Client: How does a binder grip a surface where histidines and charged side chains crowd around nonpolar patches? My target is a bacterial metal-dependent hydrolase.

Target: MDLEQKKYPIGRFQKPVEFDEGKIKGWITVIKEFPEKVKELTQNMSDEQLDTPYRENGWTVRQVVHHCADSHINSFTRFKLALTEDKPVIKPYMENLWAELEDTKHLAIDSSLSILEGLHHRWTVLLESMTTEDYHRIFVHPEHNNEITLYTALATYDWHCNHHLGHIQLTLQK

Starting minibinder: QSLSDFDLSDDDAYRDMNPEQFEAYREELYRLLEEIIASGDPNSKYTEDDLFPAILFGGNDDMVTIADLLQ

Modelled complex:
């Protein structure tokens, strides 16, 4: 398996070309089921397994789990900002630097598994409540003033969930 | 300037960058990617879609790297 396949076990994200309302339910299902899938893969891992990187110079499983909690907290917040403000500018974060902090690098994963469970439950309720018009609302990434629809953000986090599940699964393969 | 201490052909070079260095890295990444897309090279595998993850996630294996573009 080459570096590209290890970095992108399900391939690179492909931004949706057009709005297809029929895709939304499937993406919400992935969001809804993600915490249980992560828990099933990781809850019985030893510290040695948790501290195994998914590739040379890649994150450990421990870092991936805590990163998912951090990333999805940020995403959930951006959804709420876009639903309650007109074209809000979000604050990007340095996920590579966050992954080196004490609570990401060394902490037992139990707290992030709990965060994911509660967060994805509320996120699912929110996503299911959103109208077609709501999915066209945007937030703005300040770098190059990129406008990101909530539809595209949902598509991205469907991919992001499966992307990091793929990373964890690589460490379970011999 | 701030990138001169890094081997940008190294796929993991950005992992050791401070916030200012990483901002410079992302600007160079955008510049290179836009340049490649604008060139219209039919053999290029890069499109506008590759800009989106770099913008949204801000780093790591969630984005295309300068090393990717130099290959």
């Amino acid at each position: 398996m080459d570096l590209e396949q290890k970095k992108y076990p399900i391939g690179r994200f492909q931004k949706p070309v057009e709005f297809d309302e029929g895709k939304i339910k499937g993406w919400i299902t992935v969001i809804k089921e993600f915490p249980e899938k992560v828990k099933e893969l990781t809850q019985n891992m030893s510290d040695e397994q948790l501290d195994t990187p998914y590739r040379e110079n890649g994150w450990t499983v421990r870092q991936v789990v805590h990163h998912c909690a951090d990333s999805h907290i940020n995403s959930f917040t951006r959804f709420k900002l876009a639903l309650t403000e007109d074209k809000p500018v979000i604050k990007p974060y340095m996920e590579n630097l966050w992954a080196e902090l004490e609570d990401t690098k060394h902490l037992a994963i139990d707290s992030s598994l709990s965060i994911l469970e509660g967060l994805h439950h509320r996120w699912t309720v929110l996503l299911e409540s959103m109208t077609t018009e709501d999915y066209h609302r945007i937030f703005v990434h300040p770098e190059h003033n990129n406008e990101i629809t909530l539809y595209t953000a949902l598509a991205t986090y469907d991919w992001h969930c499966n992307h990091h599940l793929g990373h964890i699964q690589l460490t379970l393969q011999k | 300037q701030s990138l001169s201490d890094f081997d940008l052909s190294d796929d993991d070079a950005y992992r050791d960058m401070n916030p200012e260095q990483f901002e410079a890295y992302r600007e160079e990444l955008y510049r290179l990617l836009e340049e490649i897309i604008a060139s219209g090279d039919p053999n290029s595998k890069y499109t506008e879609d590759d800009l989106f993850p770099a913008i949204l996630f801000g780093g790591n294996d969630d984005m295309v790297t300068i090393a990717d573009l130099l290959q």

Consultant: It must cover those patches while giving buried polar groups partners. All structures and binding effects here are computed predictions, not measurements.

Client: Do F to V at position 22, F to N at 52 and D to Q at 61 strengthen the binder's hold?

Consultant: No, predicted binding gets far weaker. Originally, F22 meets target M94, F52 covers target F13 and I148, and D61 pairs with target R55. The mutant has no reliable placement, so blame can't be apportioned.

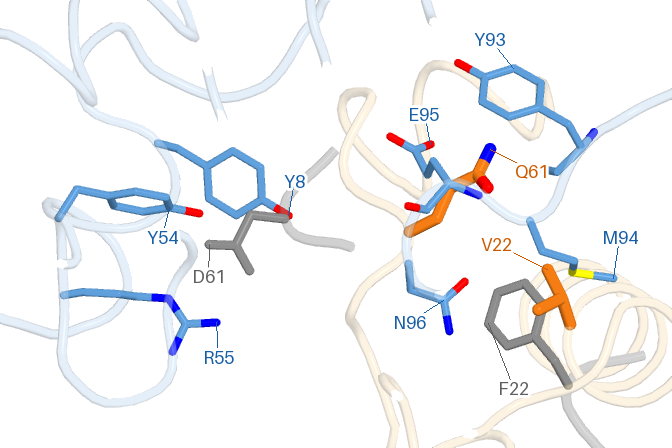
D to Q at 61 and F to V at 22 on the earlier pose, near target R55 and M94 (old side chains gray, new orange, target blue). Each close-up shows one of several predicted models, with close polar atoms joined by dashes; the text follows the consensus of the predictions, so the two can differ.

Client: Is binding better or worse with Y to A at 30, D to E at 49 and F to K at 57?

Consultant: Far worse, most likely. Y30 normally lies against target E143 and H144, D49 against target K15, and F57 against an aromatic patch. No dependable complex emerges to separate their effects.

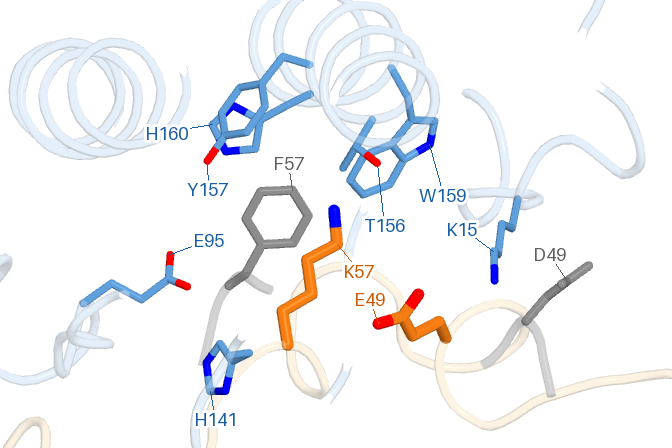
F to K at 57 and D to E at 49 on the earlier pose, near target Y157 and K15.

Client: Does the mutant with D to E at 68 bind less well than the running best?

Consultant: No, about as well in the model. The longer acid adds a salt bridge to target K7 alongside R12, but remains near the target's negative E4.

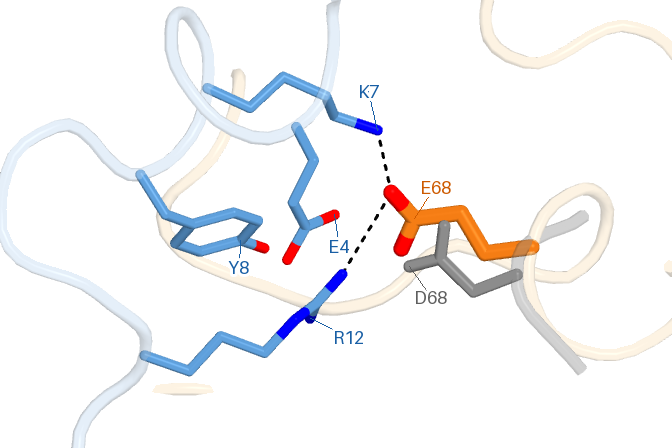
D to E at 68, near target E4, K7 and R12.

Client: What happens with D to E at 12?

Consultant: Binding probably stays level. Glutamate keeps the hydrogen bond to target N57 and trades a salt bridge with target R55 for packing against N57. The starting design stands.

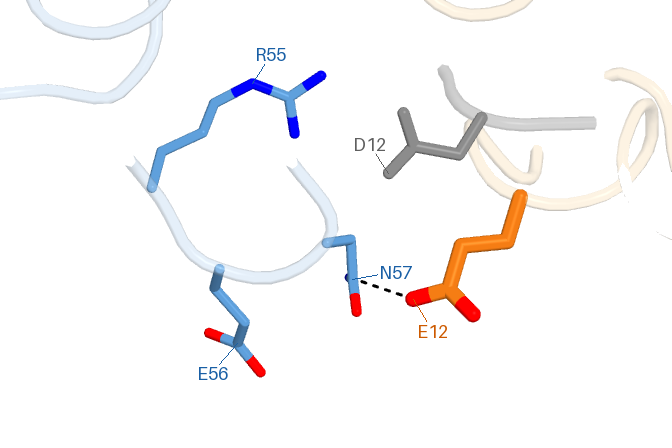
D to E at 12, near target R55 and N57.

Client: I'm considering ordering D to N at 12, E to K at 27 and L to M at 56 together. Better or worse?

Consultant: Better; predicted binding improves, and this becomes the running best. In helix 2, K27 turns repulsion from target E143 into a salt bridge, replacing the one from binder R26. N12 keeps target N57 but loses R55, while M56 keeps target F139 but loses T156. The charge reversal plausibly helps, though nothing isolates it.

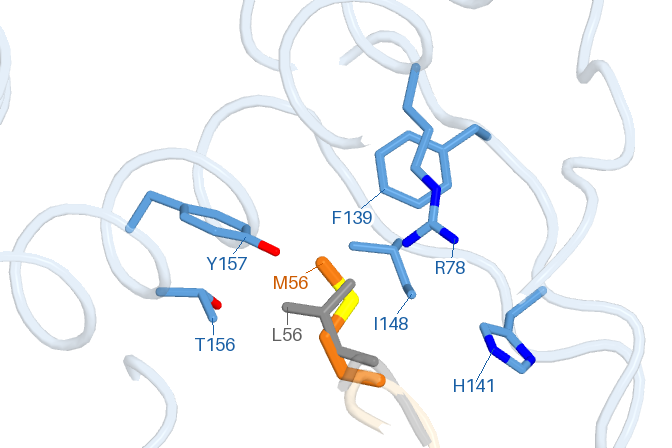
L to M at 56, near target F139 and T156.

Client: Does P to M at 53 strengthen the hold?

Consultant: Yes, greatly, by prediction, and it carries forward. In helix 3, proline reaches only target F13; methionine also reaches T156 and W159. Its long, flexible side chain probably fills that largely nonpolar patch better.

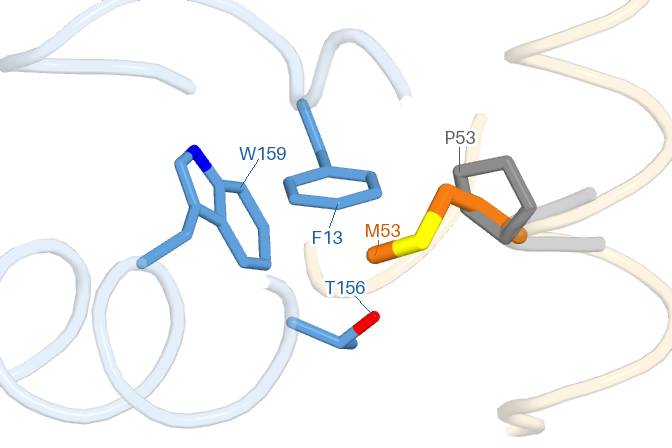
P to M at 53, near target F13, T156 and W159.

Client: Is binding better or worse with K to L at 45?

Consultant: Worse, most likely. This loop lysine pairs with target E4, and its backbone bonds to target R12. Leucine loses both, which apparently outweighs relieving repulsion from R12.

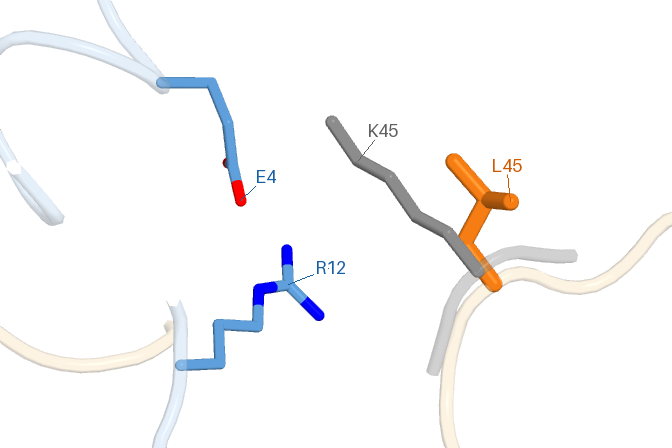
K to L at 45, near target E4 and R12.

Client: Does the mutant with G to F at 59 bind less well?

Consultant: Yes, less well, as modelled. The ring adds packing against target Y93, M94 and E95, but helix 1 loses polar links to target R55, N57 and E100. Bulk in this loop may shift the binder.

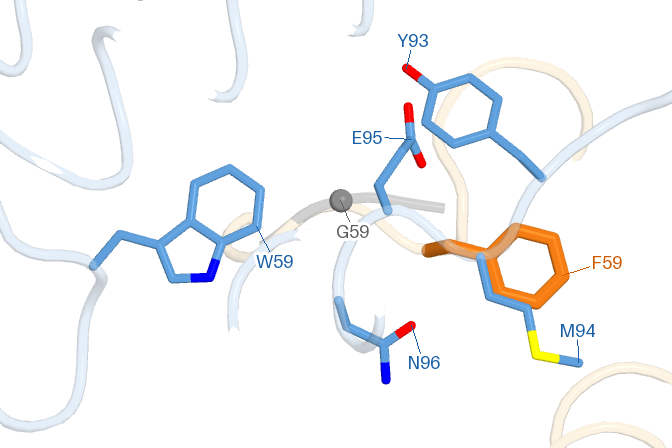
G to F at 59, near target Y93, M94 and E95.

Client: What happens with E to D at 34, D to G at 50 and I to A at 55?

Consultant: Binding probably deteriorates sharply. Each shortening removes something: E34's hydrogen bond to target H144, D50's salt bridge to target R12, and I55's packing and backbone bond at target H141. Their individual costs are unresolved.

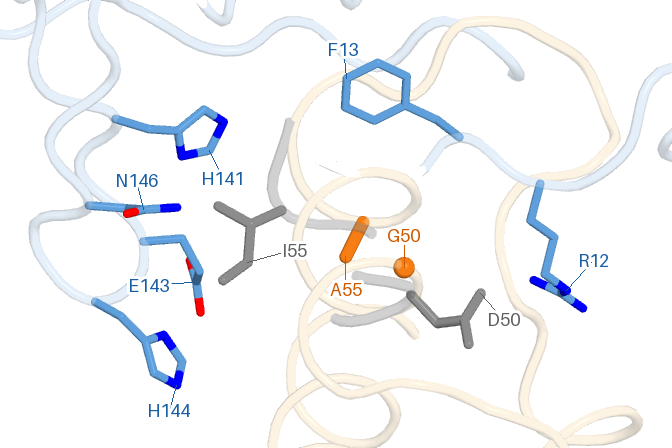
I to A at 55 and D to G at 50, near target H141 and R12.

Client: Would K to A at 45, D to P at 50 and D to S at 61 make a better order?

Consultant: No; predicted binding drops steeply, with no trustworthy placement. The original residues form salt bridges to target E4, R12 and R55, respectively. Proline might also disturb helix 3.

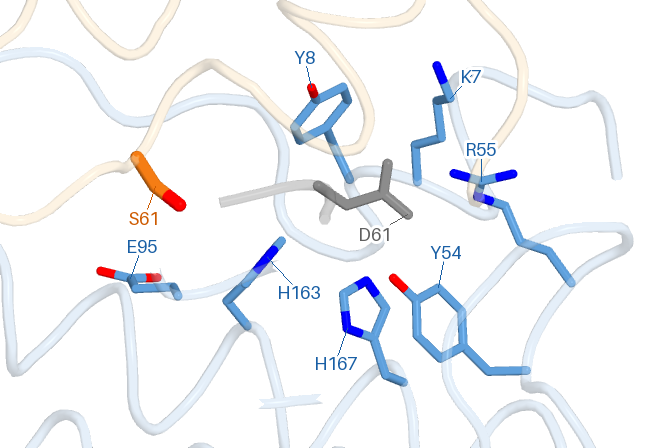
D to S at 61 on the earlier pose, near target Y54 and R55.

Client: Does G to S at 58 strengthen the hold?

Consultant: No, modelled binding stays roughly where it was. Serine adds hydrogen bonds to the target backbone at Y93 and E95, but binder G59 loses its bond to E95, perhaps cancelling the gain. Glycine stays.

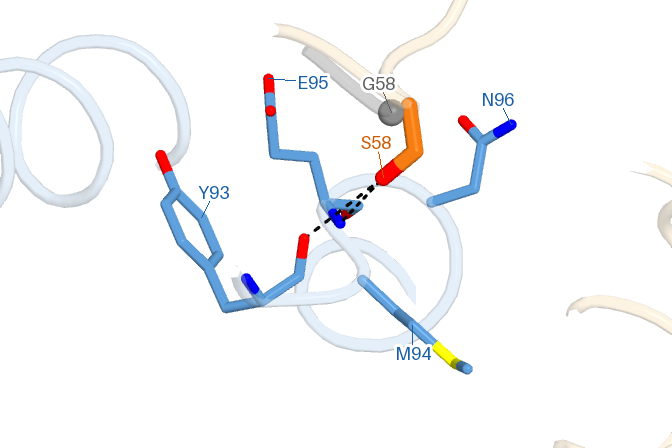
G to S at 58, near target Y93 and E95.

Client: Better or worse with I to H at 55, D to S at 62 and T to P at 65?

Consultant: Much worse, most likely. D62 hydrogen-bonds to target H67, H160, H163 and H164; serine loses those bonds. H55 retains the backbone bond to target H141, and position 65 only grazes target K7 either way. Losing D62 is my leading suspect, though unproven.

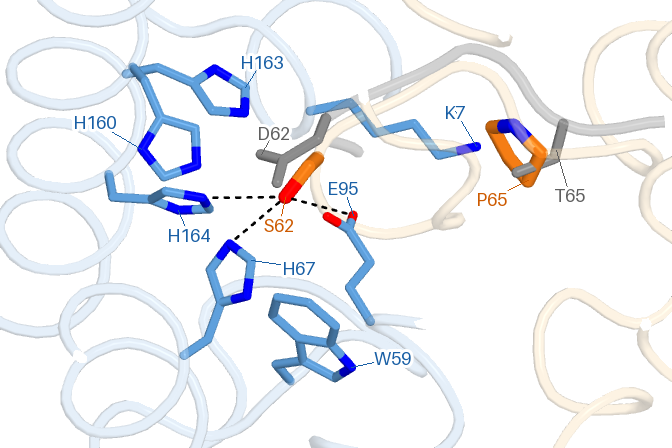
D to S at 62 and T to P at 65, near target H160, H164 and K7.

Client: Does the mutant with F to A at 57 bind less well?

Consultant: No, it's predicted to bind about as well. Alanine gives up packing against target E95, T156, Y157 and H160, while binder M56 gains target I148. The contacts don't fully explain this tolerance. F57 stays.

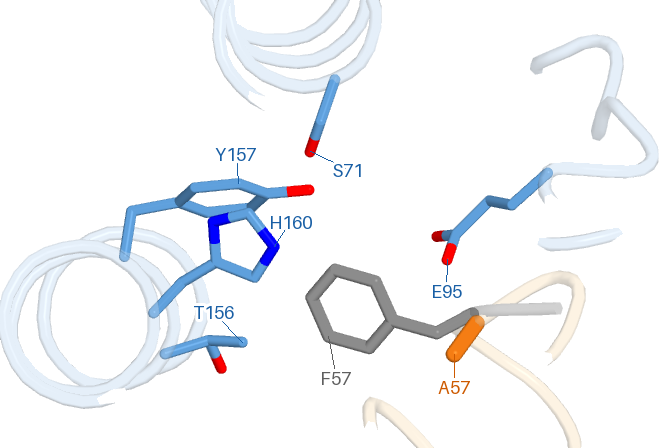
F to A at 57, near target Y157 and H160.

Client: What happens with Y to E at 30?

Consultant: Binding probably deteriorates. An acid replaces the ring resting on target E143, likely bringing repulsion, and binder E34 loses its bond to target H144.

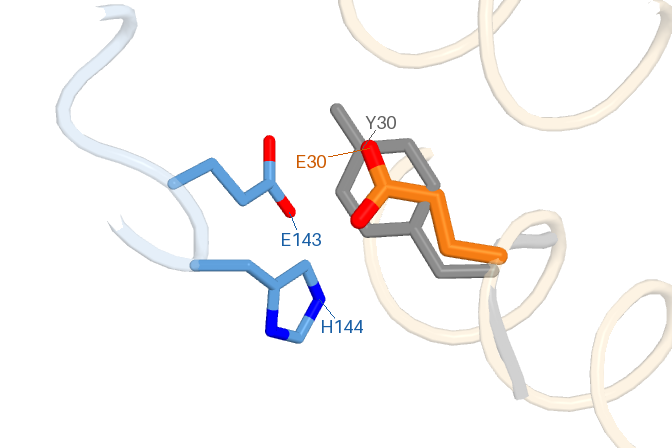
Y to E at 30, near target E143 and H144.

Client: Suppose I order K to W at 45, G to T at 58 and D to E at 61. Better or worse?

Consultant: Worse; expected binding drops. T58 adds bonds to the target backbone, and E61 keeps target Y54 and R55. W45 loses the bonds to target E4 and R12, as leucine does, making it a plausible contributor.

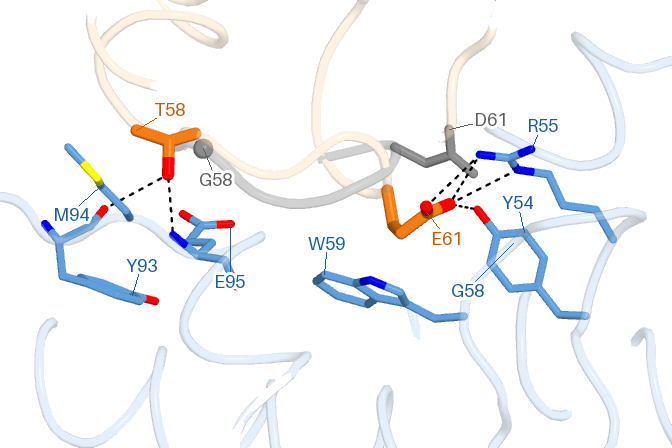
D to E at 61 and G to T at 58, near target R55 and E95.

Client: Does D to R at 49 strengthen the hold?

Consultant: No, computed binding gets weaker. Aspartate lies against target Q14 and bonds to the backbone of target K15. Arginine instead settles against target F13 and R12, where like charges probably repel.

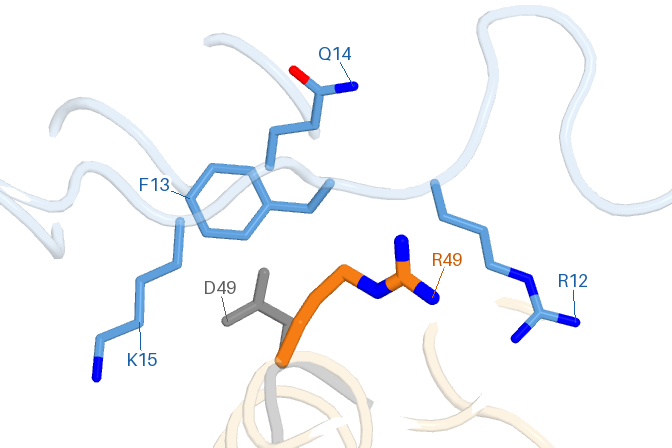
D to R at 49, near target R12 and K15.

Client: Better or worse with I to V at 55?

Consultant: Most likely neither. Valine loses target H144 but keeps the backbone bond to target H141 and packing against H141 and E143, which apparently suffices. Isoleucine stays.

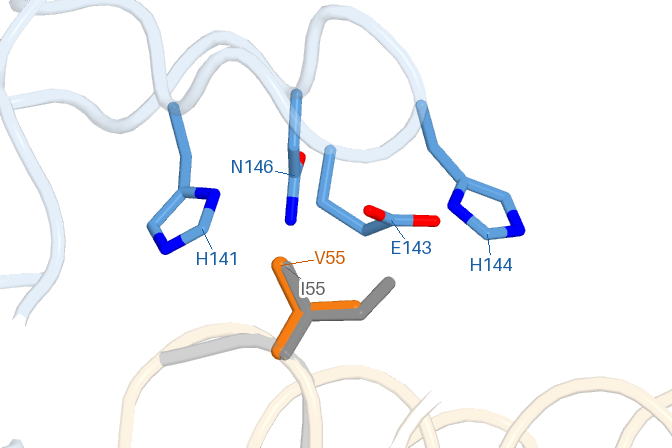
I to V at 55, near target H141 and H144.

Client: Does the mutant with N to I at 12, F to Y at 52 and M to E at 56 bind less well?

Consultant: Yes, by prediction. Y52 gains a hydrogen bond to target T156, and E56 a salt bridge to target R78. However, I12 loses the hydrogen bond to target N57, and binder D11 and R15 lose salt bridges. Burying new polar groups may also cost something; no single cause is isolated.

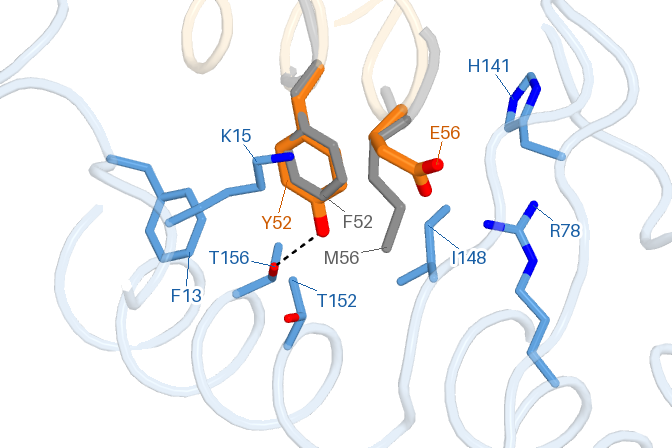
F to Y at 52 and M to E at 56, near target T156 and R78.

Client: Which design comes out best overall?

Consultant: The one carrying D to N at 12, E to K at 27, P to M at 53 and L to M at 56, predicted to bind far better than the start.

Its sequence: QSLSDFDLSDDNAYRDMNPEQFEAYRKELYRLLEEIIASGDPNSKYTEDDLFMAIMFGGNDDMVTIADLLQ

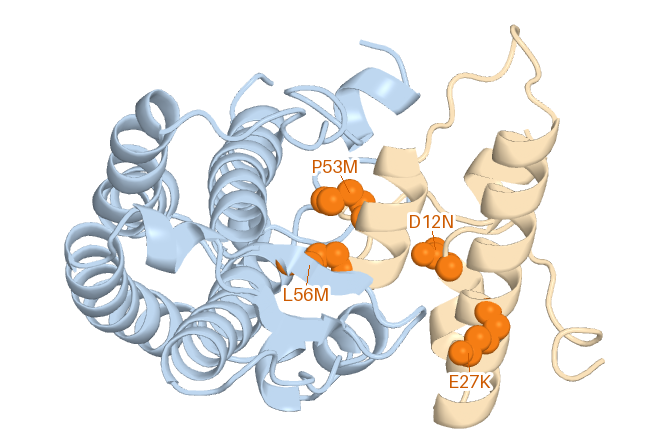
The final complex, with target pale blue, binder pale orange and mutated side chains as orange spheres.

Client: So what does this target want?

Consultant: The predictions most clearly favor a long nonpolar side chain at binder position 53, reaching target F13, T156 and W159. They also favor lysine at 45 for target E4, aspartate at 49 for the target backbone, and tyrosine over an acid at 30.

Combined mutants suggest, less firmly, keeping binder K27 opposite target E143, F52 on the nonpolar patch, acids at 50 and 61 for the target's arginines, and D62 among its histidines. Position 55 accepts isoleucine or valine, 57 tolerates alanine, and 58 tolerates serine.

Avoid bulk at 59, acid at 30, arginine at 49 and nonpolar replacements at 45, and weigh every new contact against those it displaces.